User: A proline on a strand near the target's N terminus has three binder side chains gathered around it. The target is dTDP-fucosamine acetyltransferase from a Bacillota bacterium, and its partner is a 77-residue helical minibinder.

Target sequence: MDDLFILQPMVKDQIPAIAEIVAENRVFQRYQYNPQKIIHMLETAYDAKDILLTALENGKVRGFVWMQEQAVFGMSAYVKLIAVDYQHHQRGIGQLLMTAVESIAQKNGPNLFVLTSMDNLIAQKFYLRLGYESIGVIRNYVLPGVDELMMRKTWGSLRKE

Starting binder: SKKTPKEEWLEHKNRLKEIIKAILVAERKGGNPRAYEASKKNLKERFKAETGISDEEVEKVFEQLEKEVREEIKAEQ

The predicted pose of the binder on its target:
Amino acid sequence: MDDLFILQPMVKDQIPAIAEIVAENRVFQRYQYNPQKIIHMLETAYDAKDILLTALENGKVRGFVWMQEQAVFGMSAYVKLIAVDYQHHQRGIGQLLMTAVESIAQKNGPNLFVLTSMDNLIAQKFYLRLGYESIGVIRNYVLPGVDELMMRKTWGSLRKE
Amino acid sequence: SKKTPKEEWLEHKNRLKEIIKAILVAERKGGNPRAYEASKKNLKERFKAETGISDEEVEKVFEQLEKEVREEIKAEQ
Repeated sequence: MDDLFILQPMVKDQIPAIAEIVAENRVFQRYQYNPQKIIHMLETAYDAKDILLTALENGKVRGFVWMQEQAVFGMSAYVKLIAVDYQHHQRGIGQLLMTAVESIAQKNGPNLFVLTSMDNLIAQKFYLRLGYESIGVIRNYVLPGVDELMMRKTWGSLRKE
Repeated sequence: SKKTPKEEWLEHKNRLKEIIKAILVAERKGGNPRAYEASKKNLKERFKAETGISDEEVEKVFEQLEKEVREEIKAEQ
């Protein structure tokens, strides 16, 4: 009942466990991410000082989030990847991770963007519950025949006036 | 690198403050009331490794940042 997850910046020895979580997720398997590719992407993101947060339970990684602070139009934060261990979903881990990166995103601007496929209704409902809104469909974007839905949470305009 | 030691220090401290705030906000909104205290040891170890300062200086930085962050969160509610 009282689940306790430790949030911390990712450290390099967590990368293999995170890569397994991502590689075993059927959503990401569609995009042909193998563990070695994921490891390389995370090492590059770590060296780039991207926002990489993990959720731990008893020393084990249960989920993580990767956010780039100035990705969308070079101005706005973007969640590049969020994944929760399938065996531990519906324990509030995704919400915990998103709430944390939303706080960080607000330091640099009033918007946080996410991208999910049009057929990923579970992720869409998850983001809607967190206050994200659909802002547009990017047709045929990553894979042939697969449309991506851009969603955004906002706390205001880029400029006060 | 074009960054001075003072600029690097401020960058590390500002990033730490952002992370502390993110965890405390998530703690309040997610109903996970001990998340920050459970994370705090690892955050201190990382900050020490990044900056090279003493344990005593790490403690002072955390005390100051915790106070600042909690006041900011309170003011935003």

How should I read each comparison?

Model: All structures and outcomes here are computed, not measured, and reflect how a structure prediction model rates each interface. Each mutant is compared with the parent sequence, meaning the best design so far.

User: What does Ala38Asn do in the binder's second helix?

Model: It comes out far behind in the prediction. Ala38 rests against the target's Ile6, and the mutant has no reliably predicted binding position. A larger, polar side chain probably fits poorly against that hydrophobic surface.

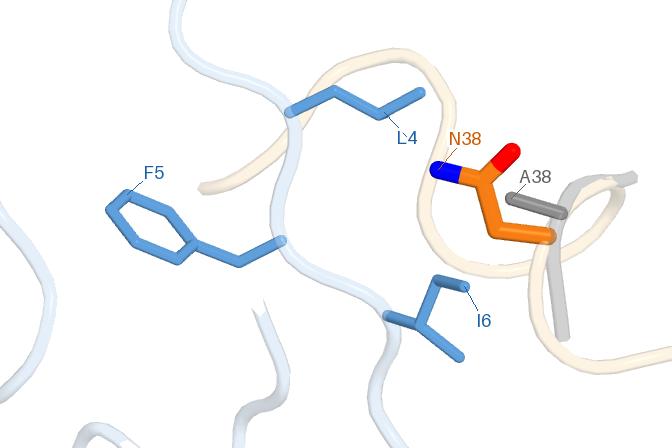
Ala38Asn is overlaid on the parent pose near target Leu4, Phe5 and Ile6, with the old side chain gray, the new one orange and target residues blue. Each close-up shows one of several predicted models, with close polar atoms joined by dashes; the text counts only contacts that most of the models share.

User: And Ile53Val, in a binder loop?

Model: This change is expected to reduce affinity. Ile53 has no consistent contact with the target, yet the mutant's placement becomes uncertain. The contacts don't explain the result.

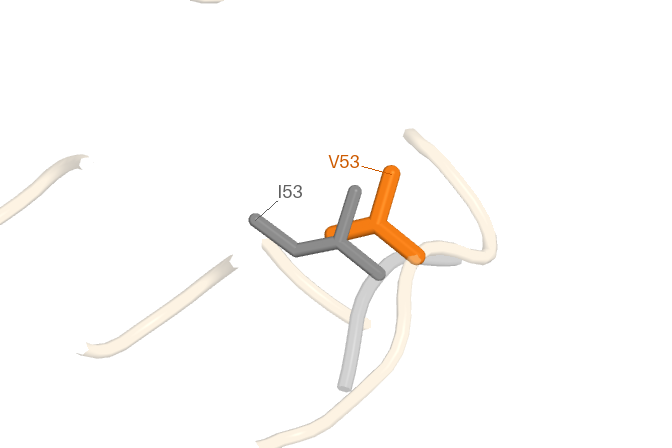
Ile53Val is shown with no target residue close enough to draw.

User: What about Ser39Asn in the second helix?

Model: The prediction puts it far behind. Ser39 hydrogen-bonds to the backbone of the target's Leu7, and with asparagine no dependable complex emerges. Asparagine can also form hydrogen bonds, but may be too long for this one.

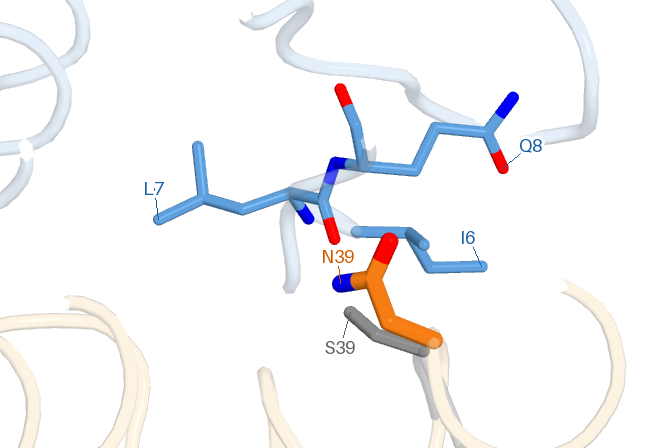
Ser39Asn is overlaid on the parent pose beside target Ile6, Leu7 and Gln8.

User: How does Arg15His fare in the first helix?

Model: It is expected to reduce affinity sharply. Arg15 lies against the target's Ile51 and forms a salt bridge with its Glu69, while the mutant cannot be placed with confidence. Histidine is shorter and mostly uncharged, so it likely cannot sustain that pairing.

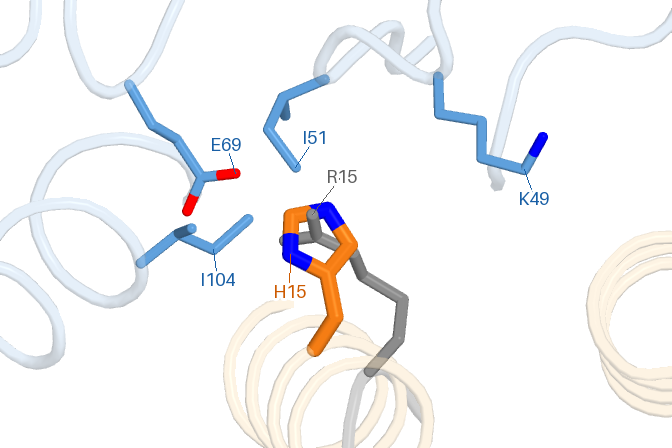
Arg15His appears with target Lys49, Ile51, Glu69 and Ile104.

User: And Ala22Phe, further along that helix?

Model: This mutant comes out behind in the prediction. Ala22 nestles against Ala100 and Ile104 on a target helix. With phenylalanine the arrangement is uncertain, suggesting too little room between the helices for a ring.

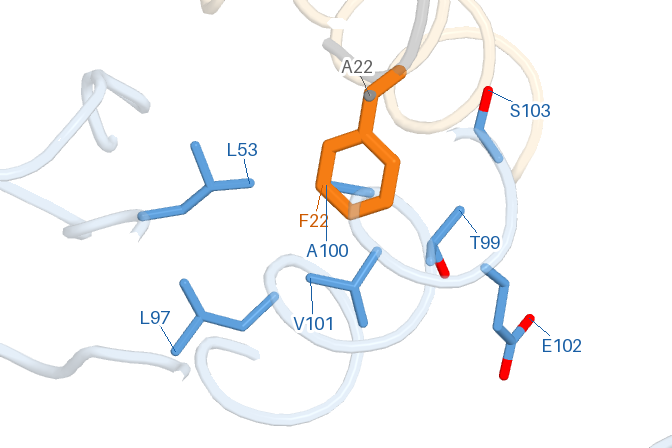
Ala22Phe is overlaid on the parent pose near target Leu53, Thr99, Ala100 and Ser103.

User: What happens with Leu43Ile in the second helix?

Model: Affinity is expected to fall. Leu43 touches that central proline, the target's Pro9, and the mutant finds no convincing placement. Isoleucine branches closer to the backbone, which may disturb the helix or its packing.

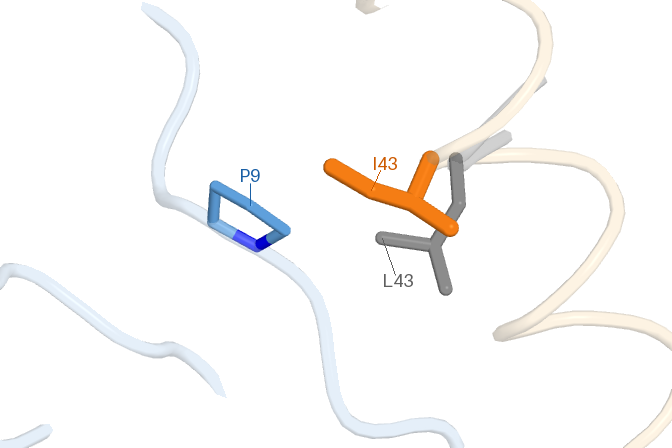
Leu43Ile is overlaid on the parent pose beside target Pro9.

User: How about Ser39Ile?

Model: It lands far behind in the prediction, with no trustworthy bound structure. Isoleucine's side chain cannot make serine's hydrogen bond to the target's Leu7. Together with asparagine, this suggests the position needs both small size and a hydroxyl.

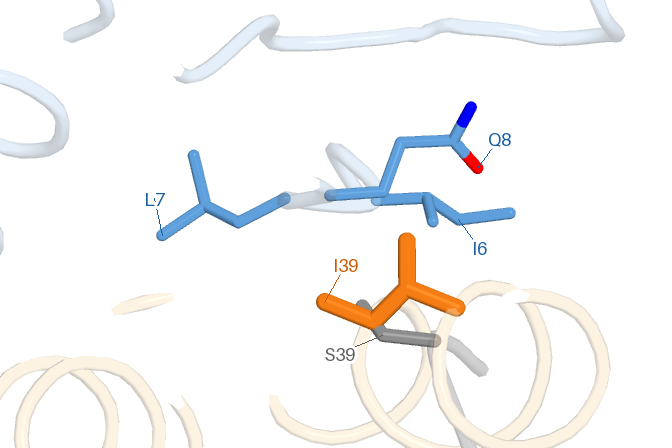
Ser39Ile is overlaid on the parent pose beside target Ile6, Leu7 and Gln8.

User: What does Gly30Met do at the end of the first helix?

Model: It is expected to enhance affinity, and this mutant becomes the parent sequence. Glycine makes no lasting contact, whereas methionine reaches the target's Met1, Gln95 and Leu96, plausibly covering exposed nonpolar surface. Elsewhere, binder Arg15 gains a hydrogen bond to the backbone of target Lys49, and binder Asn32 loses contact with target Leu4.

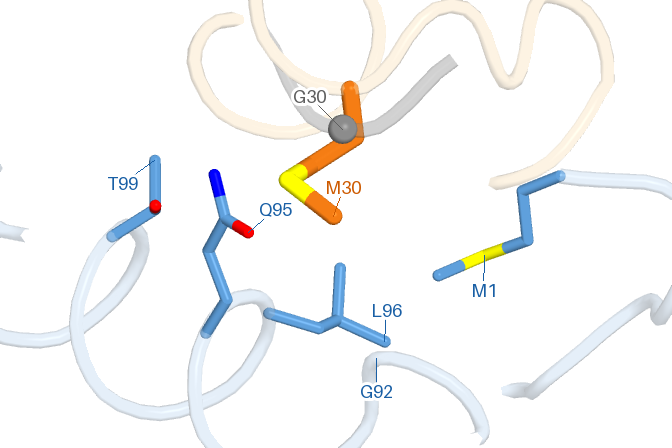
Gly30Met appears with target Met1, Gly92, Gln95, Leu96 and Thr99.

User: And Ala35Gln in the second helix?

Model: It comes out far ahead in the prediction and joins Met30 in the parent sequence. Alanine only grazes the target's Leu4 and Phe5. Glutamine hydrogen-bonds to the backbone of Phe5 and leans on target Leu96, although binder Leu43 loses its contact with Pro9. Glutamine seems long enough to bring its amide to the strand while packing against the neighboring target helix.

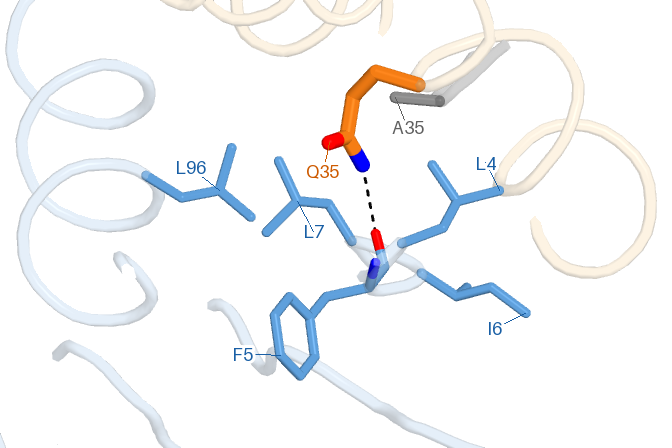
Ala35Gln appears with target Leu4 through Leu7 and Leu96.

User: What about Arg46Lys in the same helix?

Model: The prediction is about level, so arginine stays. In the current parent sequence, Arg46 hydrogen-bonds to the backbone of target Pro9 and Met10 and touches Val11. Lysine simply rests on Pro9, suggesting those hydrogen bonds bring little net benefit.

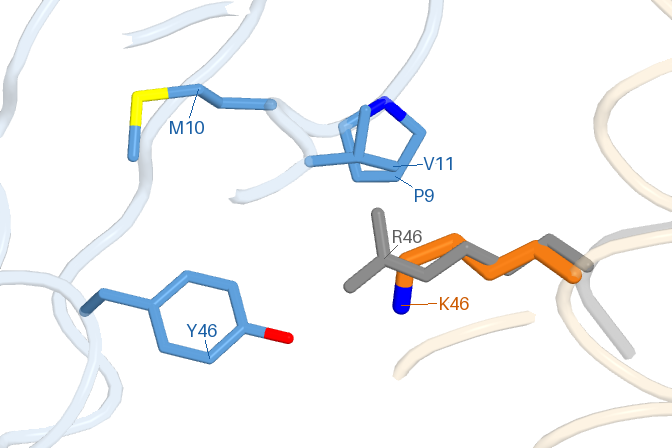
Arg46Lys appears with target Pro9, Met10, Val11 and Tyr46.

User: How does Ala38Val compare?

Model: It is expected to reduce affinity. Ala38 now sits against target Leu4, while valine meets Ile6 instead. The binder's Gln35 gains a hydrogen bond to the backbone of target Leu7, and its Asn42 and Leu43 gain packing against target Gln8 and Pro9, but its Arg46 loses target Val11. These contacts don't readily explain the drop, though valine and asparagine both point to a preference for something small here.

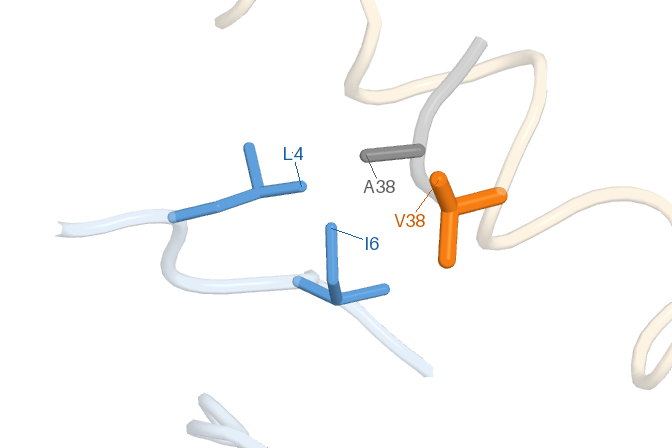
Ala38Val appears with target Leu4 and Ile6.

User: And Arg34Lys, early in the second helix?

Model: Expected affinity is essentially unchanged, and the change is not kept. Arginine lies against the target's Leu4 and lysine only brushes it, so that contact appears to matter little.

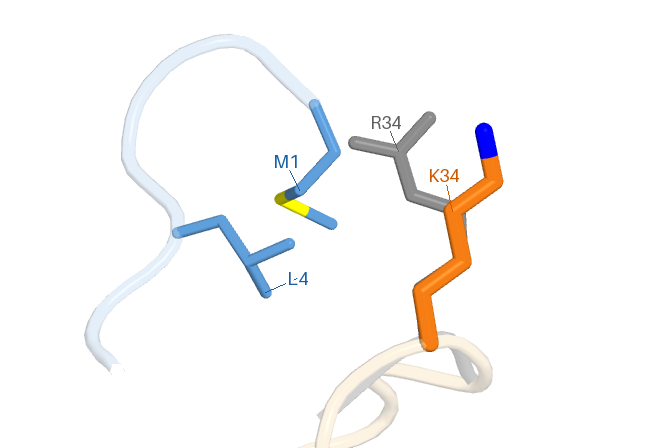
Arg34Lys appears with target Met1 and Leu4.

User: What does Ile23Thr do in the first helix?

Model: It falls behind in the prediction. Isoleucine presses against the target's Leu7, which threonine scarcely reaches. The smaller, more polar side chain probably gives up useful hydrophobic packing.

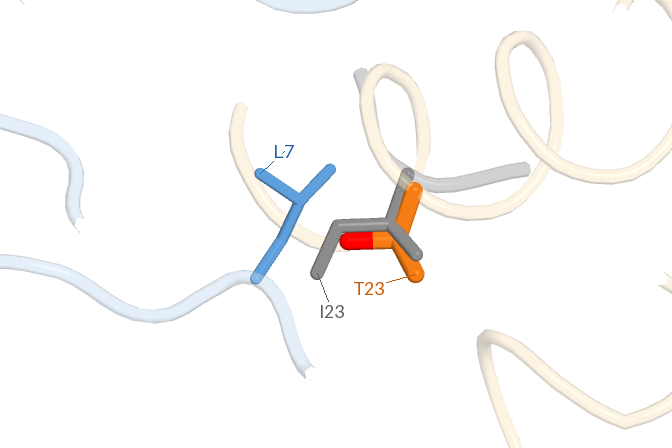
Ile23Thr appears with target Leu7.

User: What about Arg46Phe?

Model: This mutant comes out ahead in the prediction and becomes the parent sequence. Phenylalanine gives up arginine's backbone hydrogen bonds and lies against the target's Pro9 and Val11, while binder Asn42 gains packing against target Ile6 and Gln8. Since lysine merely matches arginine, a broad nonpolar ring may suit this patch better than a flexible, charged chain.

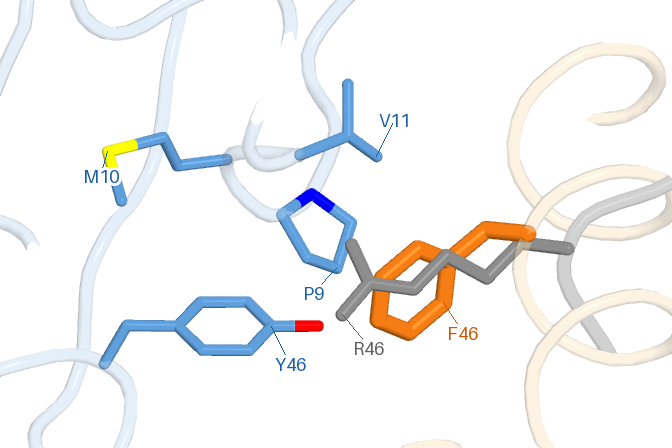
Arg46Phe appears with target Pro9, Met10, Val11 and Tyr46.

User: How does Lys74Glu fare in the third helix?

Model: It draws level in the prediction and is not adopted. Neither residue holds a contact with the target, which probably explains why reversing the charge matters so little.

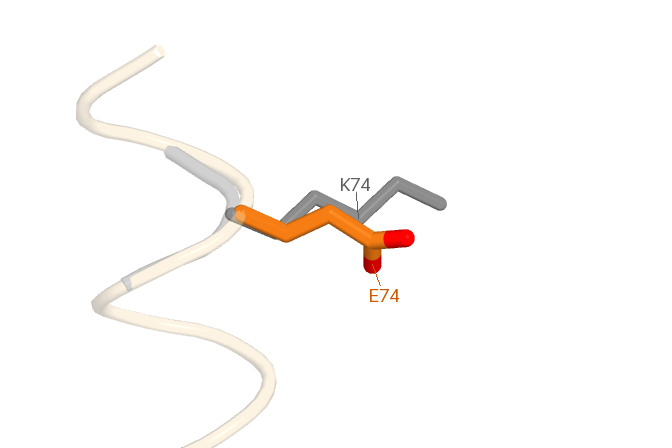
Lys74Glu is shown with no target residue close enough to draw.

User: And Lys60Ala in that helix?

Model: Predicted affinity stays about the same, so lysine remains. The position does not engage the target with either side chain.

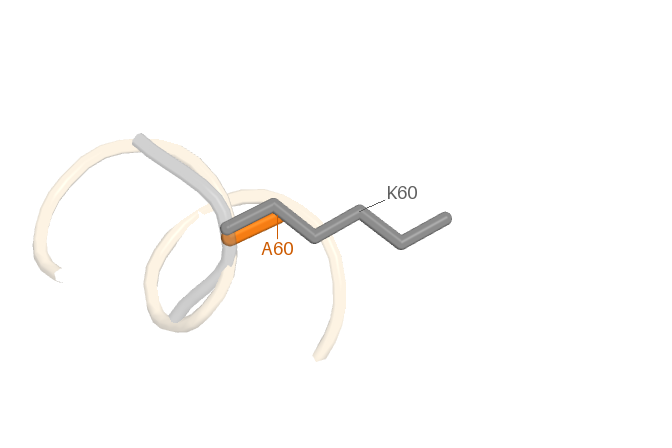
Lys60Ala is shown with no target residue close enough to draw.

User: What happens with Glu11Asp in the first helix?

Model: The prediction hardly moves, and the parent sequence stands. Glutamate only skims the target's Lys49, and the shorter aspartate loses that apparently dispensable contact.

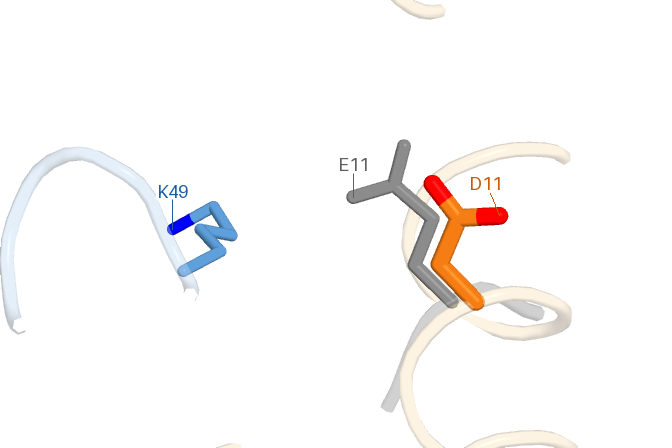
Glu11Asp appears with target Lys49.

User: Which design is best overall?

Model: The one carrying Gly30Met, Ala35Gln and Arg46Phe. It comes out far ahead of the start in the prediction, with a confidently modelled interface.

Its sequence is: SKKTPKEEWLEHKNRLKEIIKAILVAERKMGNPRQYEASKKNLKEFFKAETGISDEEVEKVFEQLEKEVREEIKAEQ

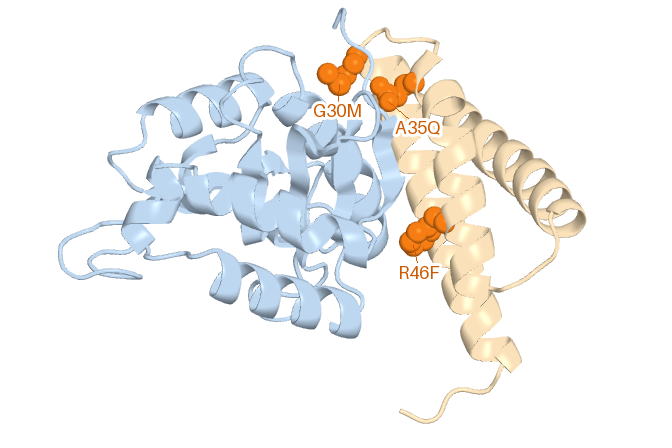
The whole complex shows the target in pale blue and the binder in pale orange, with side chains changed from the start as orange spheres.

User: So what does this target want from a binder?

Model: The predictions favor two helices covering the target's N-terminal strand and the helix beside it. Along the strand, they favor side chains that hydrogen-bond to the backbone: binder Gln35 to target Phe5, and binder Ser39 to target Leu7. Around these they favor hydrophobic packing, with binder Ile23 on target Leu7, Met30 on Gln95 and Leu96, and Phe46 on Pro9 and Val11. Binder position 15 appears to need a long, positive side chain to reach target Glu69.

On the binder, the predictions favor keeping alanine at 22 and 38, leucine at 43 and isoleucine at 53. They argue against adding bulk where the fit looks close, enlarging Ser39, or putting a smaller polar residue at 23. The changes tried at 11, 34, 60 and 74 make little predicted difference.